Student: The target is an ArnR1-like winged helix-turn-helix domain-containing protein from Nitrososphaerota.

Target sequence: MPLNAAGWSNRGWLEIIEFILLMCENGARKTHVMYRCNLNSKQINQYLEFLLDSGMLEMIQERPSSKRYIYKTTDLGKKFIAHYKQLASLFTKAPPPSLT

Starting nanobody, numbered sequentially: QVQLAESGGGLVQAGGSLRLSCAASGRTLRLVQMGWFRQAPGKERDFVAGIVVISGNTYYADSVKGRFTITRDNYKNTLYLQMDSLKPEDTAVYYCKGVLRRSGSGSVYDVWGQGTLVTVSS

Co-folded model of the target and the binder:
Amino acid sequence: MPLNAAGWSNRGWLEIIEFILLMCENGARKTHVMYRCNLNSKQINQYLEFLLDSGMLEMIQERPSSKRYIYKTTDLGKKFIAHYKQLASLFTKAPPPSLT
Amino acid sequence: QVQLAESGGGLVQAGGSLRLSCAASGRTLRLVQMGWFRQAPGKERDFVAGIVVISGNTYYADSVKGRFTITRDNYKNTLYLQMDSLKPEDTAVYYCKGVLRRSGSGSVYDVWGQGTLVTVSS
Repeated sequence: MPLNAAGWSNRGWLEIIEFILLMCENGARKTHVMYRCNLNSKQINQYLEFLLDSGMLEMIQERPSSKRYIYKTTDLGKKFIAHYKQLASLFTKAPPPSLT
Repeated sequence: QVQLAESGGGLVQAGGSLRLSCAASGRTLRLVQMGWFRQAPGKERDFVAGIVVISGNTYYADSVKGRFTITRDNYKNTLYLQMDSLKPEDTAVYYCKGVLRRSGSGSVYDVWGQGTLVTVSS
């Protein structure tokens, strides 16, 4: 997993996943997620398929009787968010001076 | 490609119970929702109950709440409808519906079973 912080276009896989799961906590359309993540349609489909397959997202009707389905973060997805935040907090310190 | 096969329909007296089954076969990993619908003669197909596959969250039509219970066995890929306190108004052909996500697109499509007849006599 790359930890390269050289640019926002090089975000790590886990960072992107956490962001998608946060946006979908109350339900979100694919186009909203794609726009907010700055991902093209192919990229967002790959992430969404992975999250659906892993059980971290589910698809639900936007409203009763609606033909539109949206993405909603599951309880497992919420656990991922919580654990990712805990893990990330361990790496918020500045690197040692001897490495710079 | 997913195929749905209903079973368990029949004739039952008012106040009785019946359990419907819907076996899902094929590429079932893309199922996102399953549900039961029913159609009485001369009427539109009406929603009865649904379940979100991943979370297990269930939804019911007002007319069946407290009498019908939808469940799903993930290992057998089988959907159930337990129907208690049956009324003559419940007489209909019952259909199983699956909602599948399309690969690579984020859209969905429906698959329907053949239907099973439930007749509730007074």

Tutor: The structures and effects described here are computed by a prediction model, not measured, and real binding may differ.

Student: Is changing the binder's tyrosine 59 to histidine and serine 103 to methionine a gain or a loss?

Tutor: Seemingly neither, so the starting design remains the reference. Position 59, in CDR2, makes no lasting target contact with either side chain, and 103, in CDR3, only brushes the target's Glu49. The salt bridge from binder Arg30 to Glu49 disappears at no evident cost.

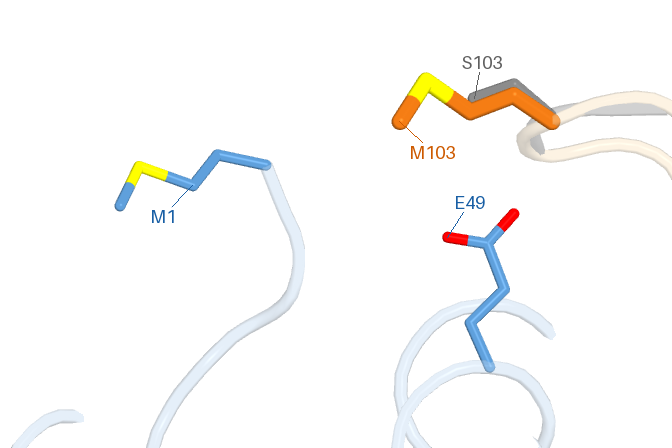
Serine 103 to methionine near target Met1 and Glu49, with old side chains gray, new ones orange and target residues blue. The close-ups each come from a single predicted structure, whose polar contacts are dashed; the text counts only contacts that most of the models share.

Student: Estimate the effect of tyrosine 59 to phenylalanine, arginine 102 to glutamate and glycine 104 to serine.

Tutor: They likely maintain binding. Phe59 grazes the target's Gln61, while Glu102 gives up arginine's faint contact with Glu49. Ser104 keeps the backbone hydrogen bond to target Asn45 but loses the one to Glu49, which appears dispensable here.

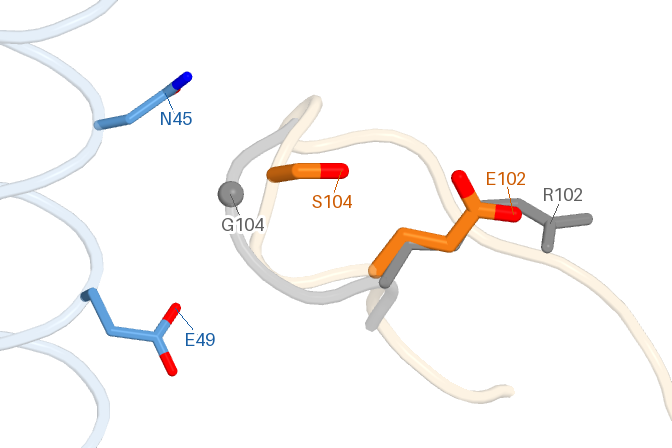
Glycine 104 to serine and arginine 102 to glutamate, with target Asn45 and Glu49.

Student: Summarise the consequence of valine 32 to glutamate, isoleucine 54 to proline and glycine 104 to leucine.

Tutor: Greatly reduced predicted binding, with no reliable placement on the target. In the reference, Val32 in CDR1 rests against target Met59, and Ile54 in CDR2 against Gly55 and Glu58. A charge beside methionine, a proline constraining the loop or bulk at 104 could each be responsible.

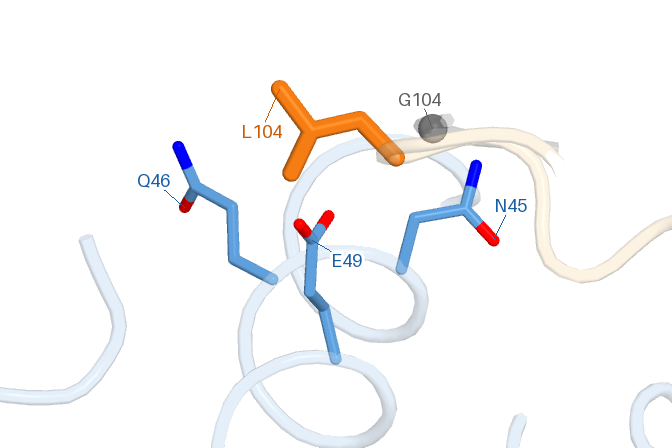
Glycine 104 to leucine, with target Asn45, Gln46 and Glu49.

Student: Do arginine 30 to leucine and serine 103 to tyrosine bring a gain or a loss?

Tutor: Seemingly a wash. Leucine cannot form arginine's salt bridge with the target's Glu49, while Tyr103 now lies against that glutamate. One may offset the other, or neither may matter much.

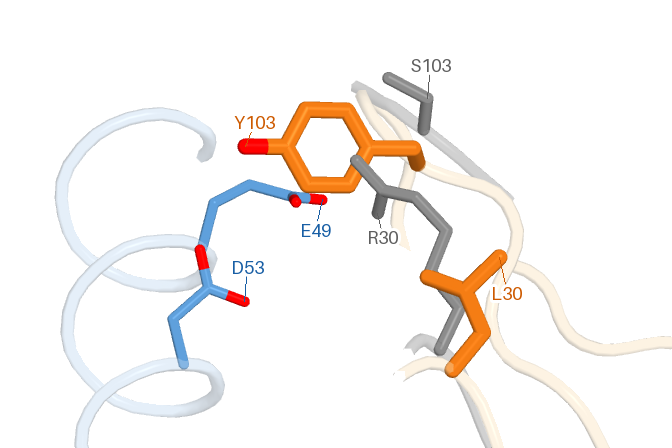
Serine 103 to tyrosine and arginine 30 to leucine, with target Glu49 and Asp53.

Student: Estimate what isoleucine 54 to tyrosine, glycine 104 to leucine and glycine 106 to glutamate do.

Tutor: They likely impair binding severely, leaving the complex uncertain. Both glycines lie close to the target, with 106 skimming its Asn45, Met59 and Tyr71, so large side chains may not fit. Leu104 features in another steep drop, but again has company.

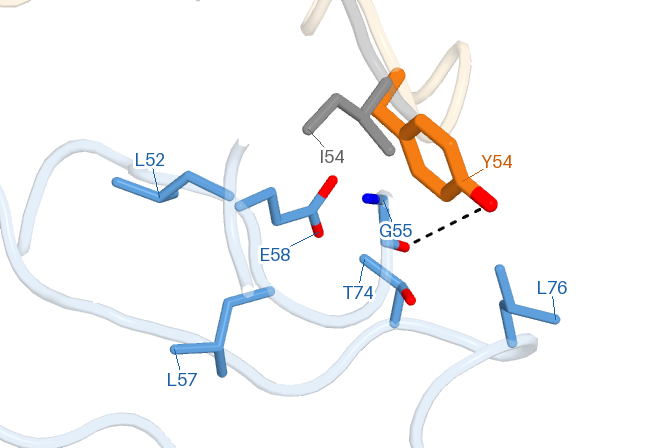
Isoleucine 54 to tyrosine, with target Gly55, Glu58 and Thr74.

Student: Summarise the effect of glutamine 33 to tryptophan, arginine 101 to alanine and valine 108 to isoleucine.

Tutor: Sharply reduced binding is predicted, without a dependable arrangement. Alanine cannot replace Arg101's salt bridge to target Asp53 and is probably too short to cover Leu52 and Met59. Binder Gln33 and Val108 both touch the target's Tyr69, so enlarging them might also crowd it.

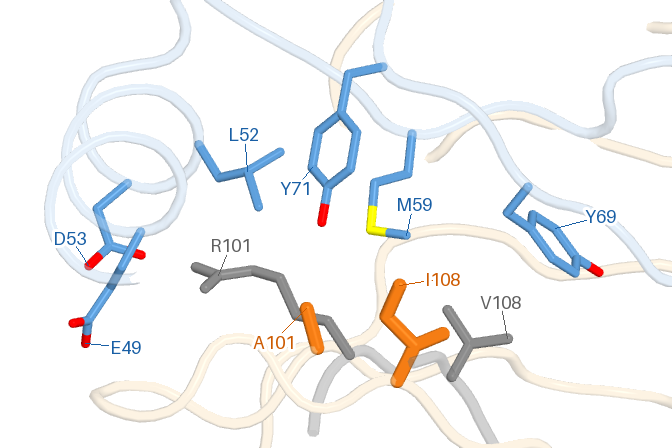
Arginine 101 to alanine and valine 108 to isoleucine, with target Leu52, Asp53, Met59 and Tyr69.

Student: Gain or loss for tyrosine 59 to serine with serine 103 to proline?

Tutor: Seemingly neither. Ser59 stays clear of the target, and Pro103 brushes its Glu49 as serine does. Tolerating even a rigid proline suggests that little depends on this side chain.

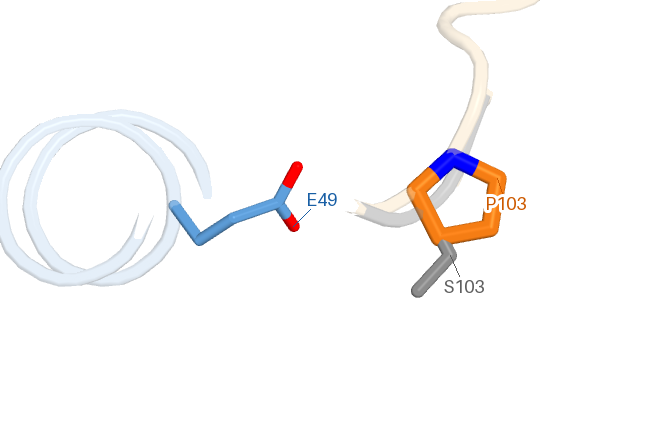
Serine 103 to proline beside target Glu49.

Student: Estimate the result of tyrosine 59 to leucine, arginine 102 to serine and serine 103 to glycine.

Tutor: Binding is likely maintained. Leu59 reaches target Pro64, Ser102 loses touch, and Gly103 skims Glu49 and Leu52. Binder Gly104 trades its backbone bond to target Asn45 for one to Tyr71, and binder Val52 leaves target Glu58. The contacts shift with no apparent net benefit.

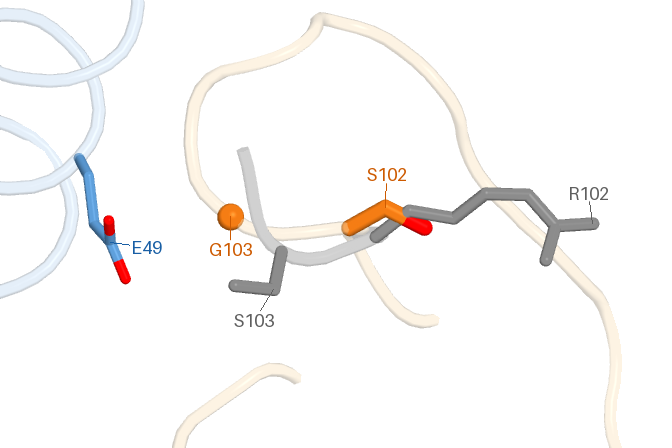
Serine 103 to glycine and arginine 102 to serine, near target Glu49.

Student: Summarise what follows from valine 99 to tryptophan and serine 105 to glutamine.

Tutor: Much weaker predicted binding, and no trustworthy complex. Val99 in CDR3 sits against the target's Tyr69, where tryptophan may be too big. Ser105 bonds to target Lys30 through its backbone, and glutamine could disturb that too.

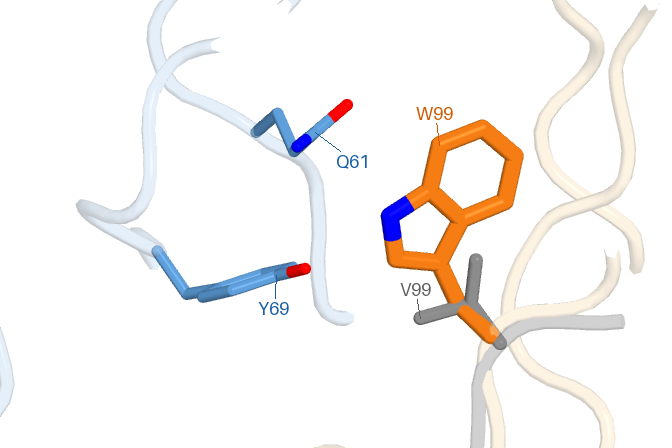
Valine 99 to tryptophan, with target Gln61 and Tyr69.

Student: Are serine 103 to phenylalanine and serine 105 to tyrosine a gain or a loss?

Tutor: Seemingly a loss. Phe103 still grazes target Glu49 and Tyr105 keeps the backbone bond to Lys30, so the contacts don't explain it. Since 103 accepts varied residues, I suspect the ring at 105.

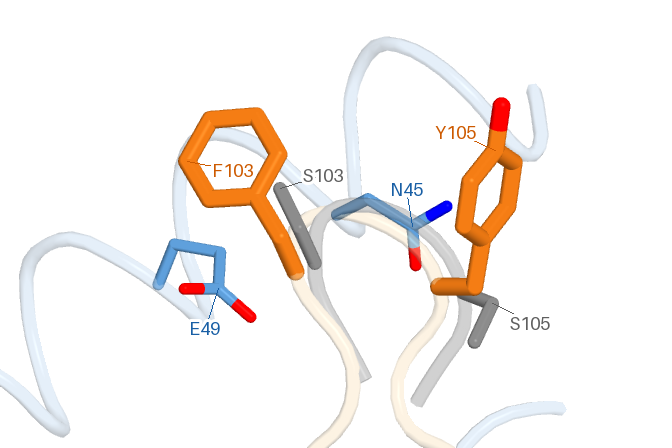
Serine 105 to tyrosine and serine 103 to phenylalanine, with target Asn45 and Glu49.

Student: Estimate the effect of isoleucine 54 to leucine, arginine 102 to lysine and serine 105 to lysine.

Tutor: They likely impair binding. Leu54 and Lys102 preserve the earlier contacts, but Lys105 loses the backbone bond to the target's Lys30, merely brushing it and Asn45. Repulsion between the lysines is a plausible cause.

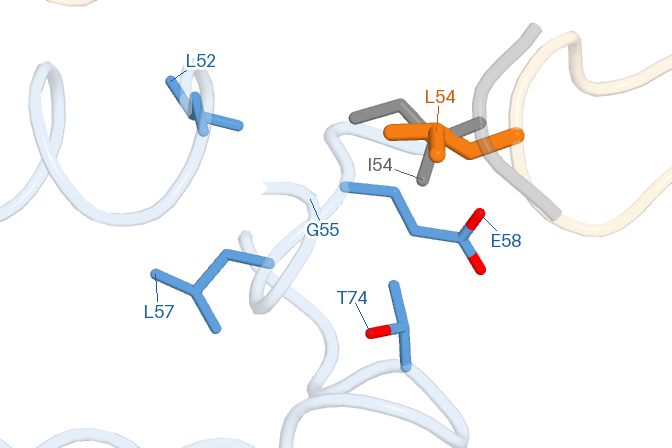
Isoleucine 54 to leucine, with target Gly55, Glu58 and Thr74.

Student: Summarise the consequence of serine 55 to aspartate, tyrosine 59 to alanine and valine 108 to alanine.

Tutor: Heavily reduced binding is expected, with the placement unresolved. Ser55 hydrogen-bonds to target Glu58 through both backbone and side chain, and aspartate would bring like charges together. Alanine also trims Val108's nonpolar cover of the target's Met59 and Tyr69. Either could be costly.

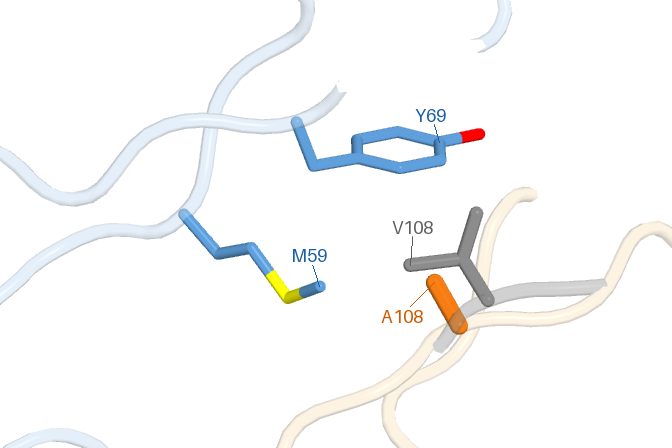
Valine 108 to alanine, with target Met59 and Tyr69.

Student: Gain or loss from valine 99 to proline, serine 105 to asparagine and valine 108 to isoleucine?

Tutor: Seemingly a loss. Pro99 still meets target Tyr69, Asn105 still bonds to Lys30, and Ile108 still covers Met59 and Tyr69. With those contacts intact, the cause is unclear.

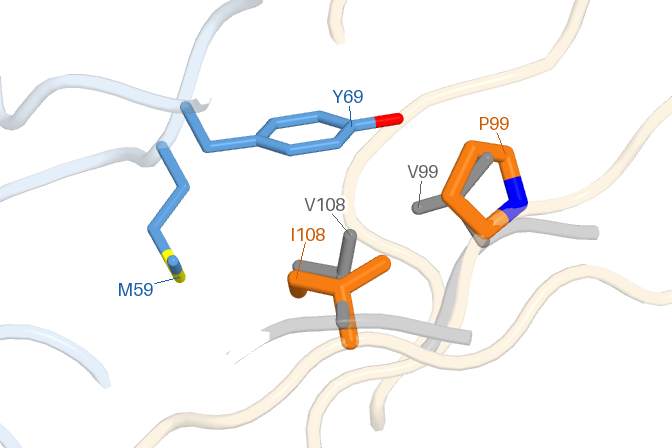
Valine 108 to isoleucine and valine 99 to proline, with target Met59 and Tyr69.

Student: Estimate what valine 99 to tryptophan, arginine 101 to methionine and serine 103 to arginine do.

Tutor: They likely impair binding badly, and no convincing complex emerges. Tryptophan may again crowd the target's Tyr69. Met101 could offer nonpolar contact with target Leu52 and Met59, but has no comparable polar partner for Asp53. The effects cannot be separated.

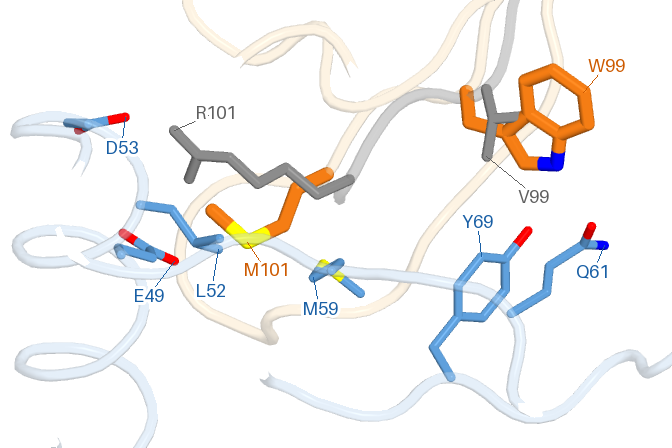
Arginine 101 to methionine and valine 99 to tryptophan, with target Leu52, Asp53, Met59 and Tyr69.

Student: Summarise the effect of valine 52 to glutamate, isoleucine 54 to tyrosine and valine 99 to threonine.

Tutor: Reduced predicted binding, with an uncertain placement. Val52 lies against the target's Glu58 and Ile60, an unpromising spot for a negative charge. Tyr54 may be too bulky, and Thr99 makes the contact with target Tyr69 more polar.

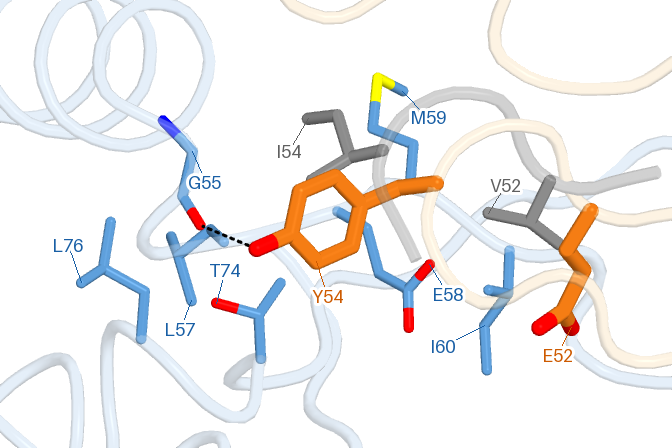
Isoleucine 54 to tyrosine and valine 52 to glutamate, with target Gly55, Glu58 and Ile60.

Student: Are valine 52 to tyrosine, isoleucine 54 to valine and arginine 101 to tyrosine a gain or a loss?

Tutor: Seemingly a large gain, and this becomes the reference. Tyr52 leaves target Glu58 but stays against Ile60 and adds a hydrogen bond to Gln61's backbone. Val54 touches Glu58 and Thr74 instead of Gly55 and Glu58. Tyr101 lies across target Glu49, Leu52 and Met59, replacing the salt bridge with hydrogen bonds to Asp53's backbone and side chain.

Elsewhere, binder Arg30 gains a salt bridge to Asp53 and leans on Glu49, while binder Gln33 bonds to Gln61. Each tyrosine pairs a broad ring with a hydroxyl, which plausibly suits these mixed nonpolar and polar patches, though no single change can be credited.

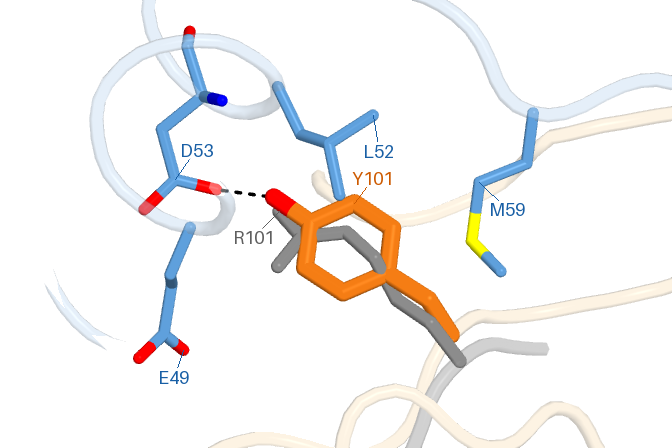
Arginine 101 to tyrosine, with target Glu49, Leu52, Asp53 and Met59.

Student: Estimate the effect of glutamine 33 to leucine and tyrosine 59 to leucine on that reference.

Tutor: They likely maintain binding, so the reference stands. Leu33 exchanges hydrogen bonds to target Gln61 and Tyr69, and contact with Tyr69's ring, for packing against Gln61. Position 59 still grazes Gln61, and binder Arg30 stops leaning on Glu49. Gln33's bonds appear replaceable.

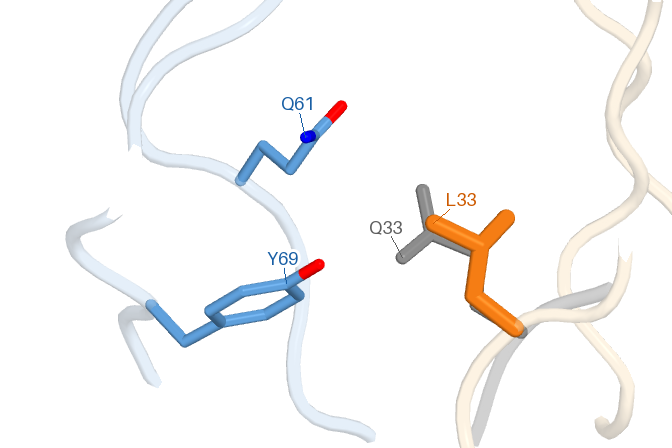
Glutamine 33 to leucine, with target Gln61 and Tyr69.

Student: Summarise the consequence of tyrosine 52 to phenylalanine and glycine 106 to serine.

Tutor: Far weaker predicted binding, with no reliable complex. Phenylalanine lacks the hydroxyl that bonds to the backbone of target Gln61. Serine also adds a side chain where Gly106 passes close to the target's Asn45, Met59 and Tyr71. Either or both may account for the drop.

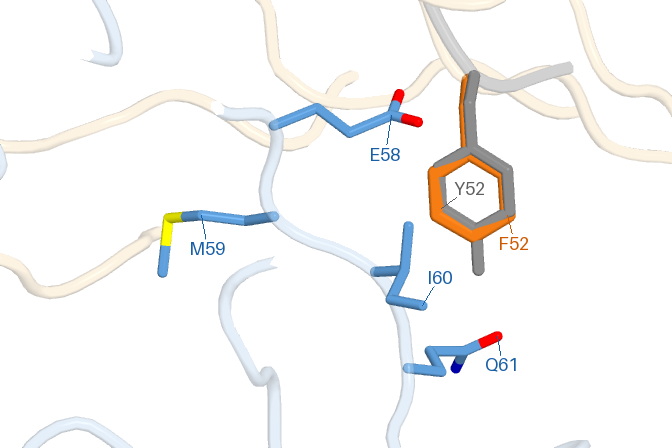
Tyrosine 52 to phenylalanine, with target Glu58, Met59, Ile60 and Gln61.

Student: Gain or loss for valine 32 to isoleucine with serine 105 to aspartate?

Tutor: Seemingly a gain, so both are carried forward. The longer Ile32 keeps target Met59 and also reaches Tyr69. Ser105 only brushes target Lys30 and Asn45 in the reference, whereas Asp105 restores the backbone bond to Lys30. Its negative charge may suit that lysine, although no salt bridge is modelled and Ile32 could supply the benefit.

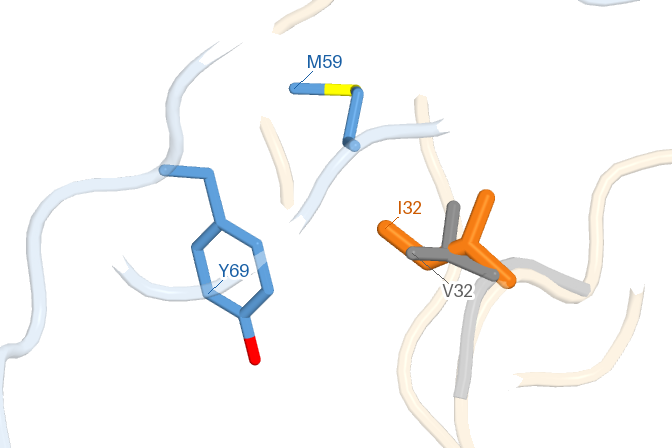
Valine 32 to isoleucine, with target Met59 and Tyr69.

Student: Which design is best overall?

Tutor: That one, with a confidently modelled interface and much stronger predicted binding than the start. It carries valine 32 to isoleucine, valine 52 to tyrosine, isoleucine 54 to valine, arginine 101 to tyrosine and serine 105 to aspartate.

Final sequence: QVQLAESGGGLVQAGGSLRLSCAASGRTLRLIQMGWFRQAPGKERDFVAGIYVVSGNTYYADSVKGRFTITRDNYKNTLYLQMDSLKPEDTAVYYCKGVLYRSGDGSVYDVWGQGTLVTVSS

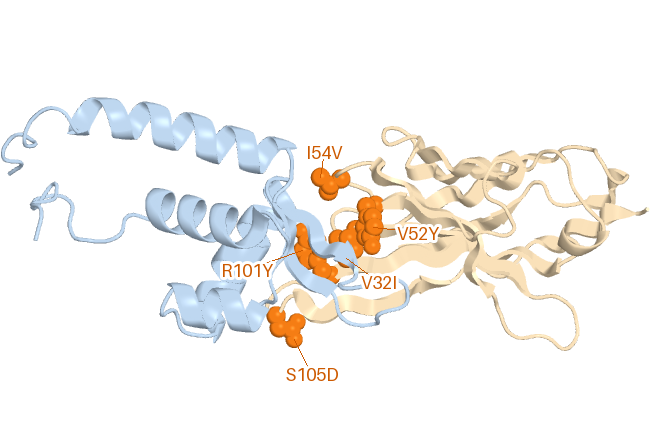
The whole final complex, with the target pale blue, the binder pale orange and side chains that differ from the start as orange spheres.

Student: What does this target want from a binder?

Tutor: The predictions favor modest nonpolar side chains, Ile32, Val99 and Val108, around the target's strand residues Met59 and Tyr69. They favor tyrosines that both pack and hydrogen-bond: Tyr52 at target Ile60 and Gln61, and Tyr101 at Leu52, Met59 and Asp53. Binder Ser55 bonds to target Glu58, Arg30 pairs with the acidic helix at Glu49 and Asp53, and the backbone of Gly104 and Asp105 holds Asn45, Glu49 and Lys30. Binder positions 59, 102 and 103 appear permissive.

They disfavor acids at 32, 52 and 55, bulk at 54, 99 and 104, lysine or tyrosine at 105, replacing Gly106, and losing the polar group at 101 or Tyr52's hydroxyl. Each warning is an inference from changes made together.